# Nanobody mutations at a helical face of a TfoX/Sxy family protein

A tryptophan flanked by aspartates marks the largely helical site on this target, a TfoX/Sxy family protein from Alphaproteobacteria. The binder was a 113-residue nanobody, numbered sequentially rather than by an antibody scheme. All structures and outcomes here were computed, and none was measured in an assay.

Target sequence: MASPLSEDLAERIRAVLAGTGSLREVRMFGGLCFMLNGNMVAGTSKRGFLVRVGKDQHARALMRPDARSMEMSGRPMQGYVLVDPPPRDEQTLRDWLDLAVAFVKTLPPKPARSMQRRTL

Starting nanobody: DVQLQASGGGSVQAGGSLRLSCVASQNISNFLSMGWYRQVPGSQRERVALIADSLTSYAGSVEGRFTISRDNAKNSIYLQMNNLKPEDSAVYYCRAEGKGVYWGQGTQVTVSS

Structure prediction before any mutation:
Amino acid sequence: MASPLSEDLAERIRAVLAGTGSLREVRMFGGLCFMLNGNMVAGTSKRGFLVRVGKDQHARALMRPDARSMEMSGRPMQGYVLVDPPPRDEQTLRDWLDLAVAFVKTLPPKPARSMQRRTL
Amino acid sequence: DVQLQASGGGSVQAGGSLRLSCVASQNISNFLSMGWYRQVPGSQRERVALIADSLTSYAGSVEGRFTISRDNAKNSIYLQMNNLKPEDSAVYYCRAEGKGVYWGQGTQVTVSS
């Protein structure tokens, strides 16, 4: 269930990313995922603020005291950092997002896929 | 503790160029990122440019005119600012992100018409 804090964080992220290229929002996992050219750049969830910094930046990102590796099925996801609590300071939020956008822009675009296309 | 020392500000006519320098007291290769920010009185600091390893990012208003670079041997980052406009007038701050967030002292850039 999305919380008021999760919705507030999503609005802050949206404001920072305004004007960024092919940005798309996808609701999932009780939160909101922000996609740039089909690649996830950031998101919100009950677990906090998710940012994709890339594997080359991952170890240095974890030097931040509020940053942790994002895990899926008990496995760390390389290049994904969960920031908990989410940054209250606007500059800190912008800094995480700026880094994530810079990384994601190095990735090849991914086309969007419809769930209906996979129906058999 | 990390100290950042910014320099290279000054006054220039519109269309001119300036180069800012920021020297760190510690090895900059260990930082997650470094960058340049600017502030006009009454406003929040805004990101101008960011460098993380080989990744660079620029505010839309400066892209194509400003170039951020780093020199690990000199523990420095730079901001080459070309084709300056009056809108670029601000105090420019160097920032580093590692175990914490570190800010340098500002250096004033003034661009006259």
């Amino acid at each position: 269930m999305a919380s008021p804090l999760s919705e507030d964080l999503a609005e802050r992220i949206r404001a920072v990313l305004a004007g960024t290229g092919s940005l798309r929002e996808v609701r999932m996992f009780g939160g909101l995922c922000f996609m740039l050219n089909g690649n996830m750049v950031a998101g919100t969830s009950k677990r906090g603020f998710l940012v994709r910094v890339g594997k080359d930046q991952h170890a240095r990102a974890l030097m931040r005291p509020d940053a942790r590796s994002m895990e899926m099925s008990g496995r760390p996801m390389q290049g994904y950092v969960l920031v908990d609590p989410p940054p209250r300071d606007e500059q800190t939020l912008r800094d995480w997002l700026d880094l994530a956008v810079a990384f994601v822009k190095t990735l090849p675009p991914k086309p969007a896929r419809s769930m209906q296309r996979r129906t058999l | 503790d990390v100290q950042l020392q910014a320099s290279g500000g000054g006054s220039v006519q519109a269309g001119g160029s300036l180069r800012l320098s920021c020297v760190a007291s510690q090895n900059i290769s260990n930082f997650l990122s470094m960058g340049w920010y600017r502030q006009v009185p009454g406003s929040q600091r805004e990101r101008v440019a960011l460098i993380a390893d080989s990744l660079t990012s620029y505010a839309g208003s400066v892209e194509g005119r400003f170039t951020i670079s780093r020199d690990n041997a000199k523990n420095s980052i730079y901001l080459q600012m070309n084709n300056l406009k009056p809108e670029d007038s601000a105090v420019y701050y160097c920032r580093a992100e590692g175990k914490g967030v570190y800010w340098g002292q500002g250096t004033q850039v003034t661009v006259s018409s």

Each variant carried one mutation and was compared with the parent, meaning the best design up to that point.

## 1. Phe31Leu

The binder's Phe31, in CDR1, made a backbone hydrogen bond to target Arg60. The mutant was predicted to bind less avidly than the parent and was dropped. It had no reliable pose. Leucine keeps the same backbone groups, so the ring may have helped to shape the loop.

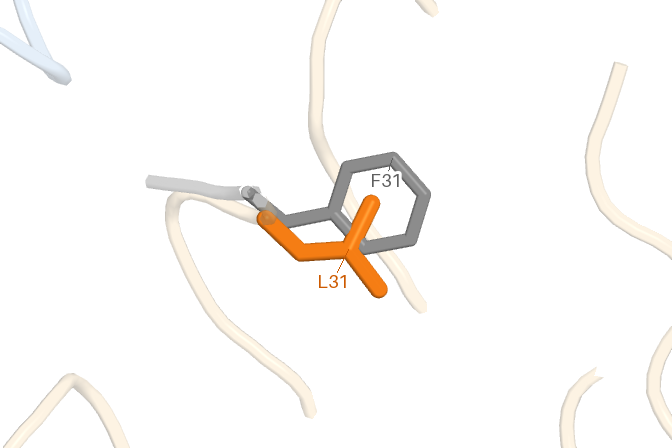
Phe31Leu, with the old side chain gray, the new one orange and no target residue (blue in these close-ups) near enough to draw. Only one of the repeated predictions is pictured each time, with dashes for its possible hydrogen bonds; the text goes by what most predictions agree on, which may be fewer bonds.

## 2. Glu97Tyr

In CDR3, Glu97 packed against target Arg64 and formed a salt bridge with it, but also lay near the like-charged target Asp95. The variant's predicted binding was judged far better, and it became the parent.

Tyr97 hydrogen-bonded to the target's Arg64 and Trp96 and packed against both, as well as Thr92 and Asp95. The binder's Gly98 and Lys99 gained backbone hydrogen bonds to Arg64, while Phe31 lost its bond to target Arg60. Relief of charge repulsion probably contributed, and the new contacts may have too.

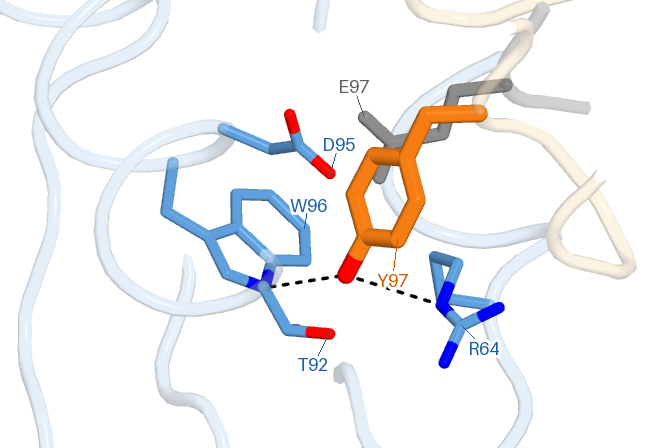
Glu97Tyr with target Arg64, Thr92, Asp95 and Trp96.

## 3. Ser29Tyr

Ser29 of CDR1 only grazed target Arg60. The binder bearing tyrosine here performed like the parent in the prediction and was not kept. The ring also stayed at the margin of Arg60, suggesting a peripheral position. Binder Asn30 gained packing on target Met63, while binder Leu50 lost its contact with target Asp98.

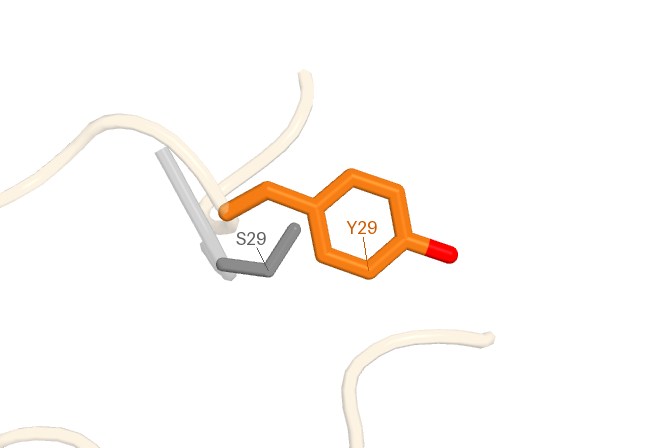
Ser29Tyr, with no target residue near enough to draw.

## 4. Gly98Asp

The CDR3 residue Gly98 hydrogen-bonded through its backbone to target Arg64. Introducing aspartate was expected to weaken binding, so glycine stayed.

The aspartate kept that bond and added a salt bridge to Arg64, and binder Asn30 picked up target Met63. However, the binder's Leu32 and Leu50 lost their packing on the target's Arg60 and Asp98, respectively. The loop may have needed glycine's flexibility more than an ion pair.

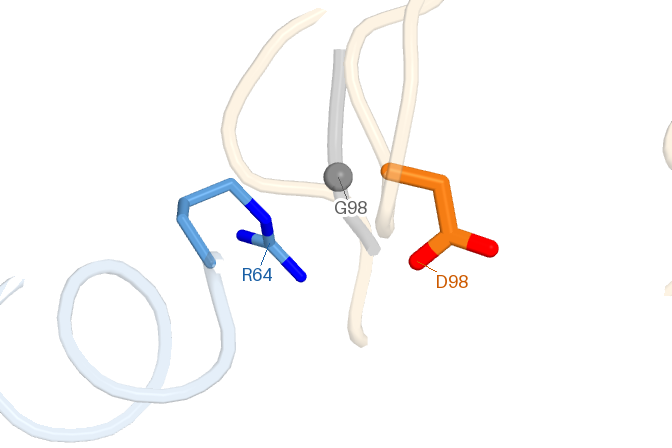
Gly98Asp with target Arg64.

## 5. Phe31Glu

In this parent, the binder's Phe31 had only marginal contact with target Arg60. In silico, the variant's affinity declined sharply, and it was discarded. No dependable pose emerged. As with leucine, losing the ring may have unsettled CDR1, and a carboxylate near target Asp56 could have added repulsion.

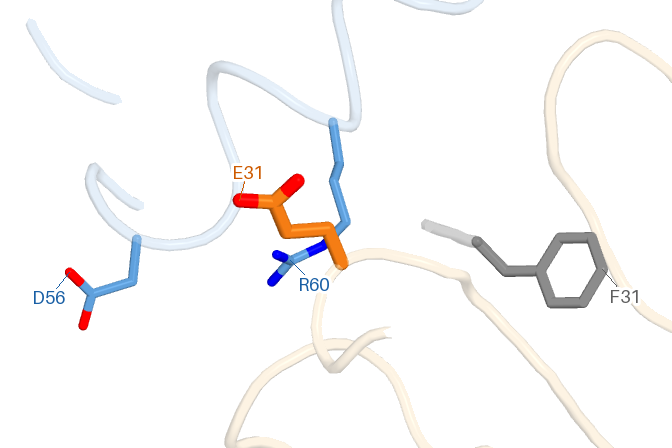
Phe31Glu, overlaid on the parent's pose, with target Asp56 and Arg60.

## 6. Ser57Thr

Ser57 of CDR2 brushed the target's Asp98 and Ala102. The mutant was predicted to bind less avidly than the parent and was set aside. Threonine packed on Asp98 while binder Leu50 lost that contact, and binder Phe31 regained its bond to target Arg60. The added methyl may have crowded this spot, though the variant at position 29 had lost the same Leu50 contact without penalty.

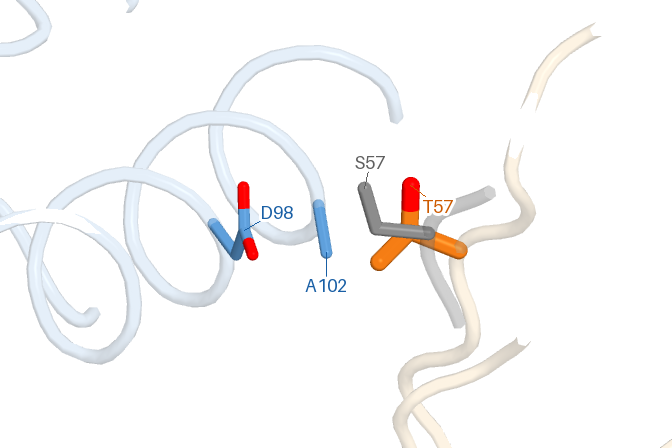
Ser57Thr with target Asp98 and Ala102.

## 7. Thr56Val

The neighboring binder residue, Thr56, made only glancing contact with target Ala102. The variant's computed binding was judged worse, and threonine was retained. Valine touched Ala102 just as lightly, with the same shifts at binder Phe31 and Leu50 as in the preceding variant. These contacts did not explain the decline, but the hydroxyl may have supported CDR2 internally.

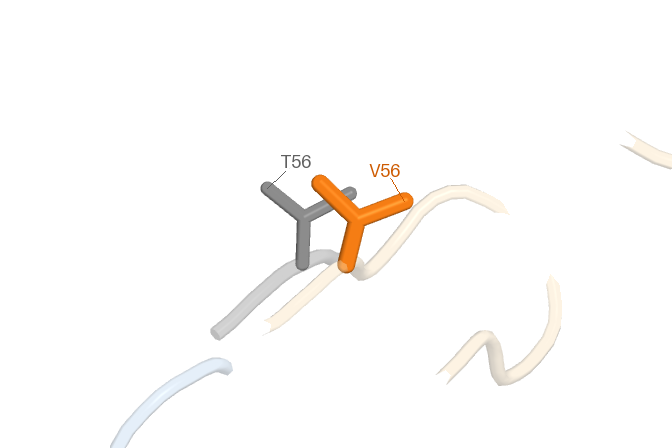
Thr56Val, with no target residue near enough to draw.

## 8. Leu55Glu

Leu55 of CDR2 packed against the target's Gln57, Ala102 and Phe103. The binder bearing glutamate here fell far short of the parent in the prediction and was dropped. It could not be placed with confidence. A carboxylate was probably a poor match for this mostly nonpolar patch, where it would shed water with little compensation.

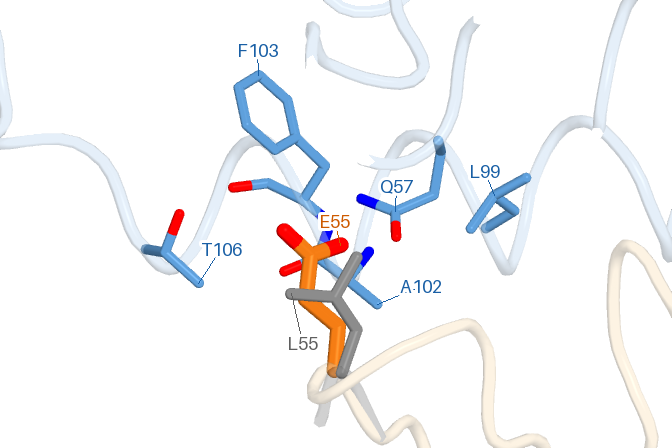
Leu55Glu, overlaid on the parent's pose, with target Gln57, Leu99, Ala102, Phe103 and Thr106.

## 9. Asp53Asn

Asp53 of CDR2 had formed a salt bridge with target Arg60 in the starting design, but now only skimmed that residue and target Gln57. With asparagine introduced, binding was expected to stay about the same, and the parent stood. The amide lightly touched both residues and target Asp56, so the charge appeared dispensable.

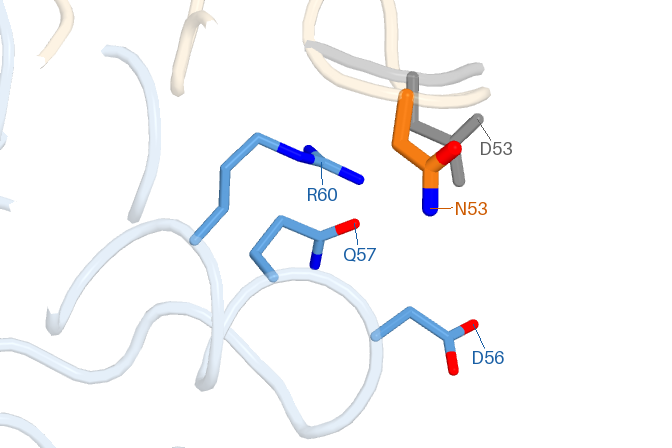
Asp53Asn with target Asp56, Gln57 and Arg60.

## 10. Thr56Ser

This mutation removed the methyl from binder Thr56, at the fringe of target Ala102. In silico, affinity fell steeply relative to the parent, and the variant was rejected. Its pose was uncertain. Valine had kept the branching and serine the hydroxyl, yet neither sufficed, suggesting that CDR2 relied on both features.

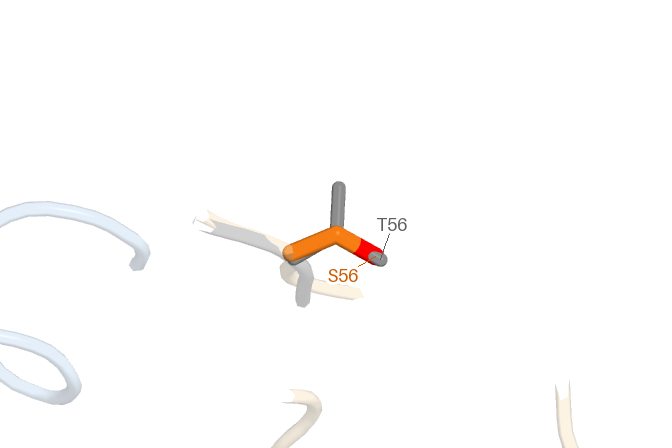
Thr56Ser, overlaid on the parent's pose, with no target residue near enough to draw.

## 11. Asn30Leu

Asn30 of CDR1 lay at the edge of the target's Arg60 and Met63. The mutant was predicted to bind about as well as the parent and was not adopted. Leucine made the same faint contacts, apparently too slight for its hydrophobicity to pay off.

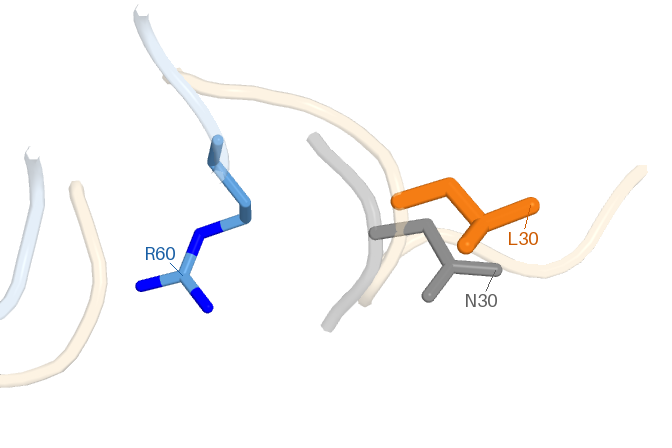
Asn30Leu with target Arg60.

## 12. Leu32Gly

Leu32 of CDR1 nestled against the target's Arg60, Ala61, Trp96 and Leu99. The variant's predicted binding was judged far worse, so leucine stayed. No trustworthy pose was found. Removing the side chain probably vacated a central hydrophobic patch and may also have loosened the loop.

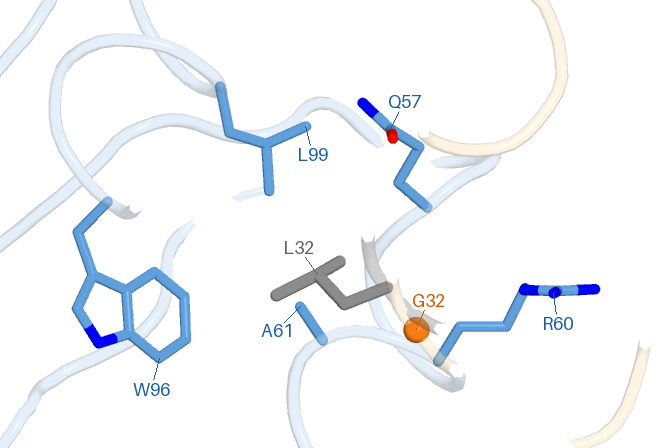
Leu32Gly with target Gln57, Arg60, Ala61, Trp96 and Leu99.

## 13. Leu50Val

Leu50 of CDR2 rested on target Asp98. The binder bearing valine here underperformed the parent by a wide margin in the prediction and was discarded. Its placement was unreliable. Shorter and branched nearer the backbone, valine may have left a gap or disturbed the binder's own packing.

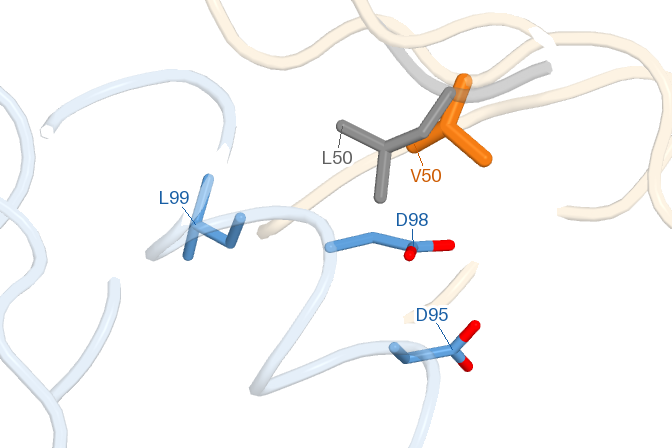
Leu50Val with target Asp95, Asp98 and Leu99.

## 14. Leu50Tyr

The same binder leucine, in contact with target Asp98, was next exchanged for an aromatic residue. Introducing tyrosine was expected to weaken binding greatly, and the parent was retained.

Tyr50 hydrogen-bonded to the backbone of target Asp95 and packed on the target's Asp95, Asp98 and Leu99. This richer set of contacts did not explain the outcome. Taken with valine, the result suggested a space fitted closely to leucine's size and shape.

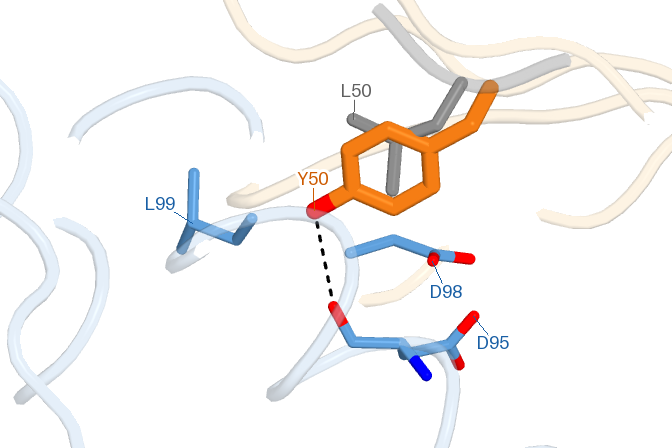
Leu50Tyr with target Asp95, Asp98 and Leu99.

## 15. Arg95Tyr

Arg95 of CDR3 packed on the target's Gln91 and Asp95, hydrogen-bonding to the first and forming a salt bridge with the second. In silico, the variant's affinity dropped far below the parent's, and it was not kept. No convincing pose was obtained. Tyrosine offered bulk and a hydroxyl but no positive charge, the likely requirement opposite this aspartate.

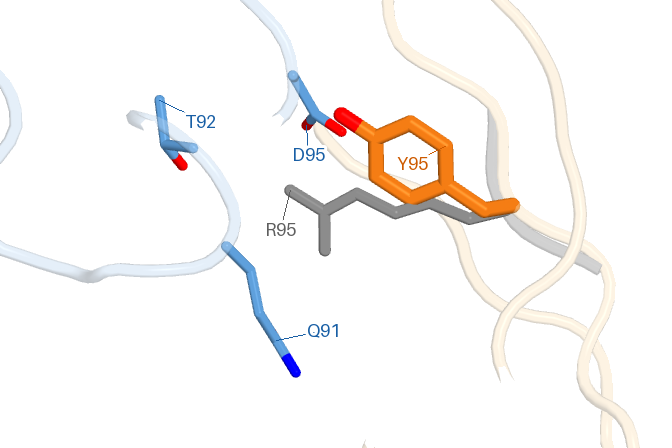
Arg95Tyr, overlaid on the parent's pose, with target Gln91, Thr92 and Asp95.

## 16. Asn30Gln

This mutation lengthened binder Asn30, which lightly touched the target's Arg60 and Met63. The mutant was predicted to bind much as the parent did, and asparagine remained. Glutamine engaged those residues no more closely. Like leucine, it pointed to a tolerant position on the rim.

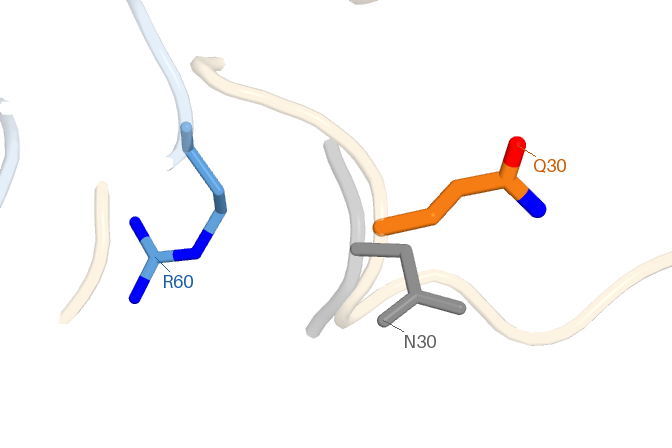
Asn30Gln with target Arg60.

## 17. Arg95Gln

Glutamine replaced the binder arginine that bonded to target Gln91 and paired with target Asp95. The variant's computed binding was judged far worse, and it was dropped. Its pose, too, was undetermined. A flexible hydrogen-bonding side chain served no better than tyrosine, supporting a need for arginine's charge and perhaps its reach.

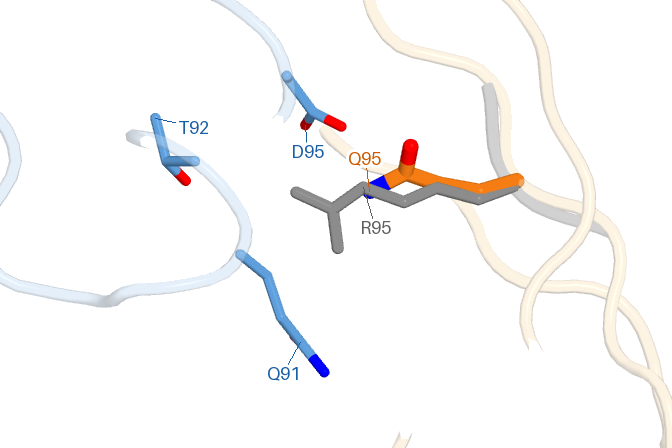
Arg95Gln, overlaid on the parent's pose, with target Gln91, Thr92 and Asp95.

## 18. Tyr97Thr

The binder's Tyr97 hydrogen-bonded to the target's Arg64 and Trp96 and packed on these, Thr92 and Asp95. The binder bearing threonine here outperformed the parent in the prediction and became the new parent.

Thr97 packed only on Arg64. Binder Leu32 now also reached Arg64, and binder Phe31 recovered its backbone bond to target Arg60. At target Gln91, binder Tyr37 traded packing for a hydrogen bond and binder Trp103 lost contact. The smaller residue may have let the loops seat better. Since tyrosine's extra contacts proved dispensable, its earlier advantage probably owed much to removing glutamate's charge.

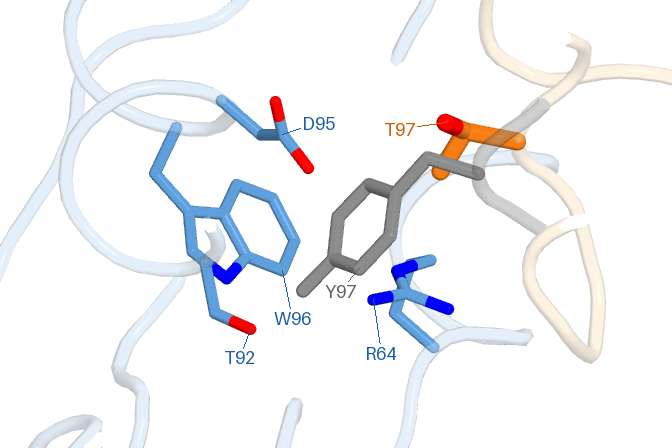
Tyr97Thr with target Arg64, Thr92, Asp95 and Trp96.

## 19. Lys99Arg

Lys99 of CDR3 lay against target Met63. With arginine introduced, binding was expected to stay about the same, so lysine was kept. Arginine packed on Met63 as well, probably because both side chains offer a long aliphatic stem.

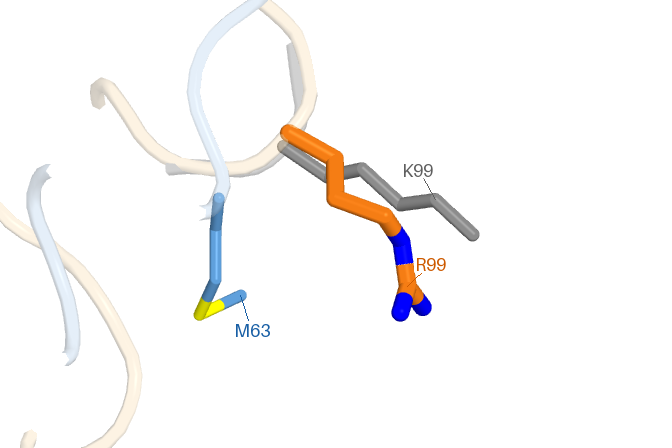
Lys99Arg with target Met63.

## The final design

The best design came from variant 18 and differed from the start only by Glu97Thr, reached by way of tyrosine. It was predicted to bind far better than the starting nanobody, with a confidently modelled interface.

Final nanobody: DVQLQASGGGSVQAGGSLRLSCVASQNISNFLSMGWYRQVPGSQRERVALIADSLTSYAGSVEGRFTISRDNAKNSIYLQMNNLKPEDSAVYYCRATGKGVYWGQGTQVTVSS

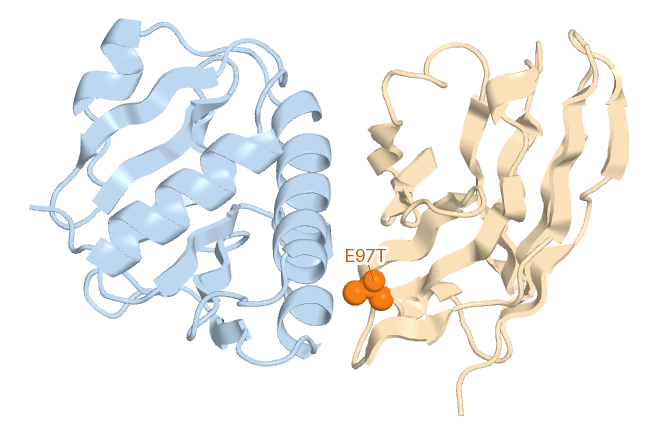
The final complex, with the target pale blue, the binder pale orange and the side chain that differs from the start shown as orange spheres.

## What this target wants from a binder

The predictions favored nonpolar side chains on two target patches, with binder Leu32 against Ala61, Trp96 and Leu99, and binder Leu55 against Ala102 and Phe103. The target's aspartates were met by arginines: binder Arg95 at Asp95, where both neutral replacements were costly, and framework Arg47 at Asp98, which was never varied. Beside target Asp98, binder position 50 favored leucine over both a smaller and a larger residue.

Near target Arg64, the predictions favored a small neutral residue at binder position 97 and glycine at 98. Acidic residues at either position fared worse despite forming salt bridges. The binder's Phe31, Thr56 and Ser57 were best left alone, although their side chains made little contact, while its positions 29, 30, 53 and 99 tolerated the mutations tried without gain. The changes to avoid were stripping or charging the leucine contacts, placing negative charge near target Asp95, and adding bulk merely to make more contacts.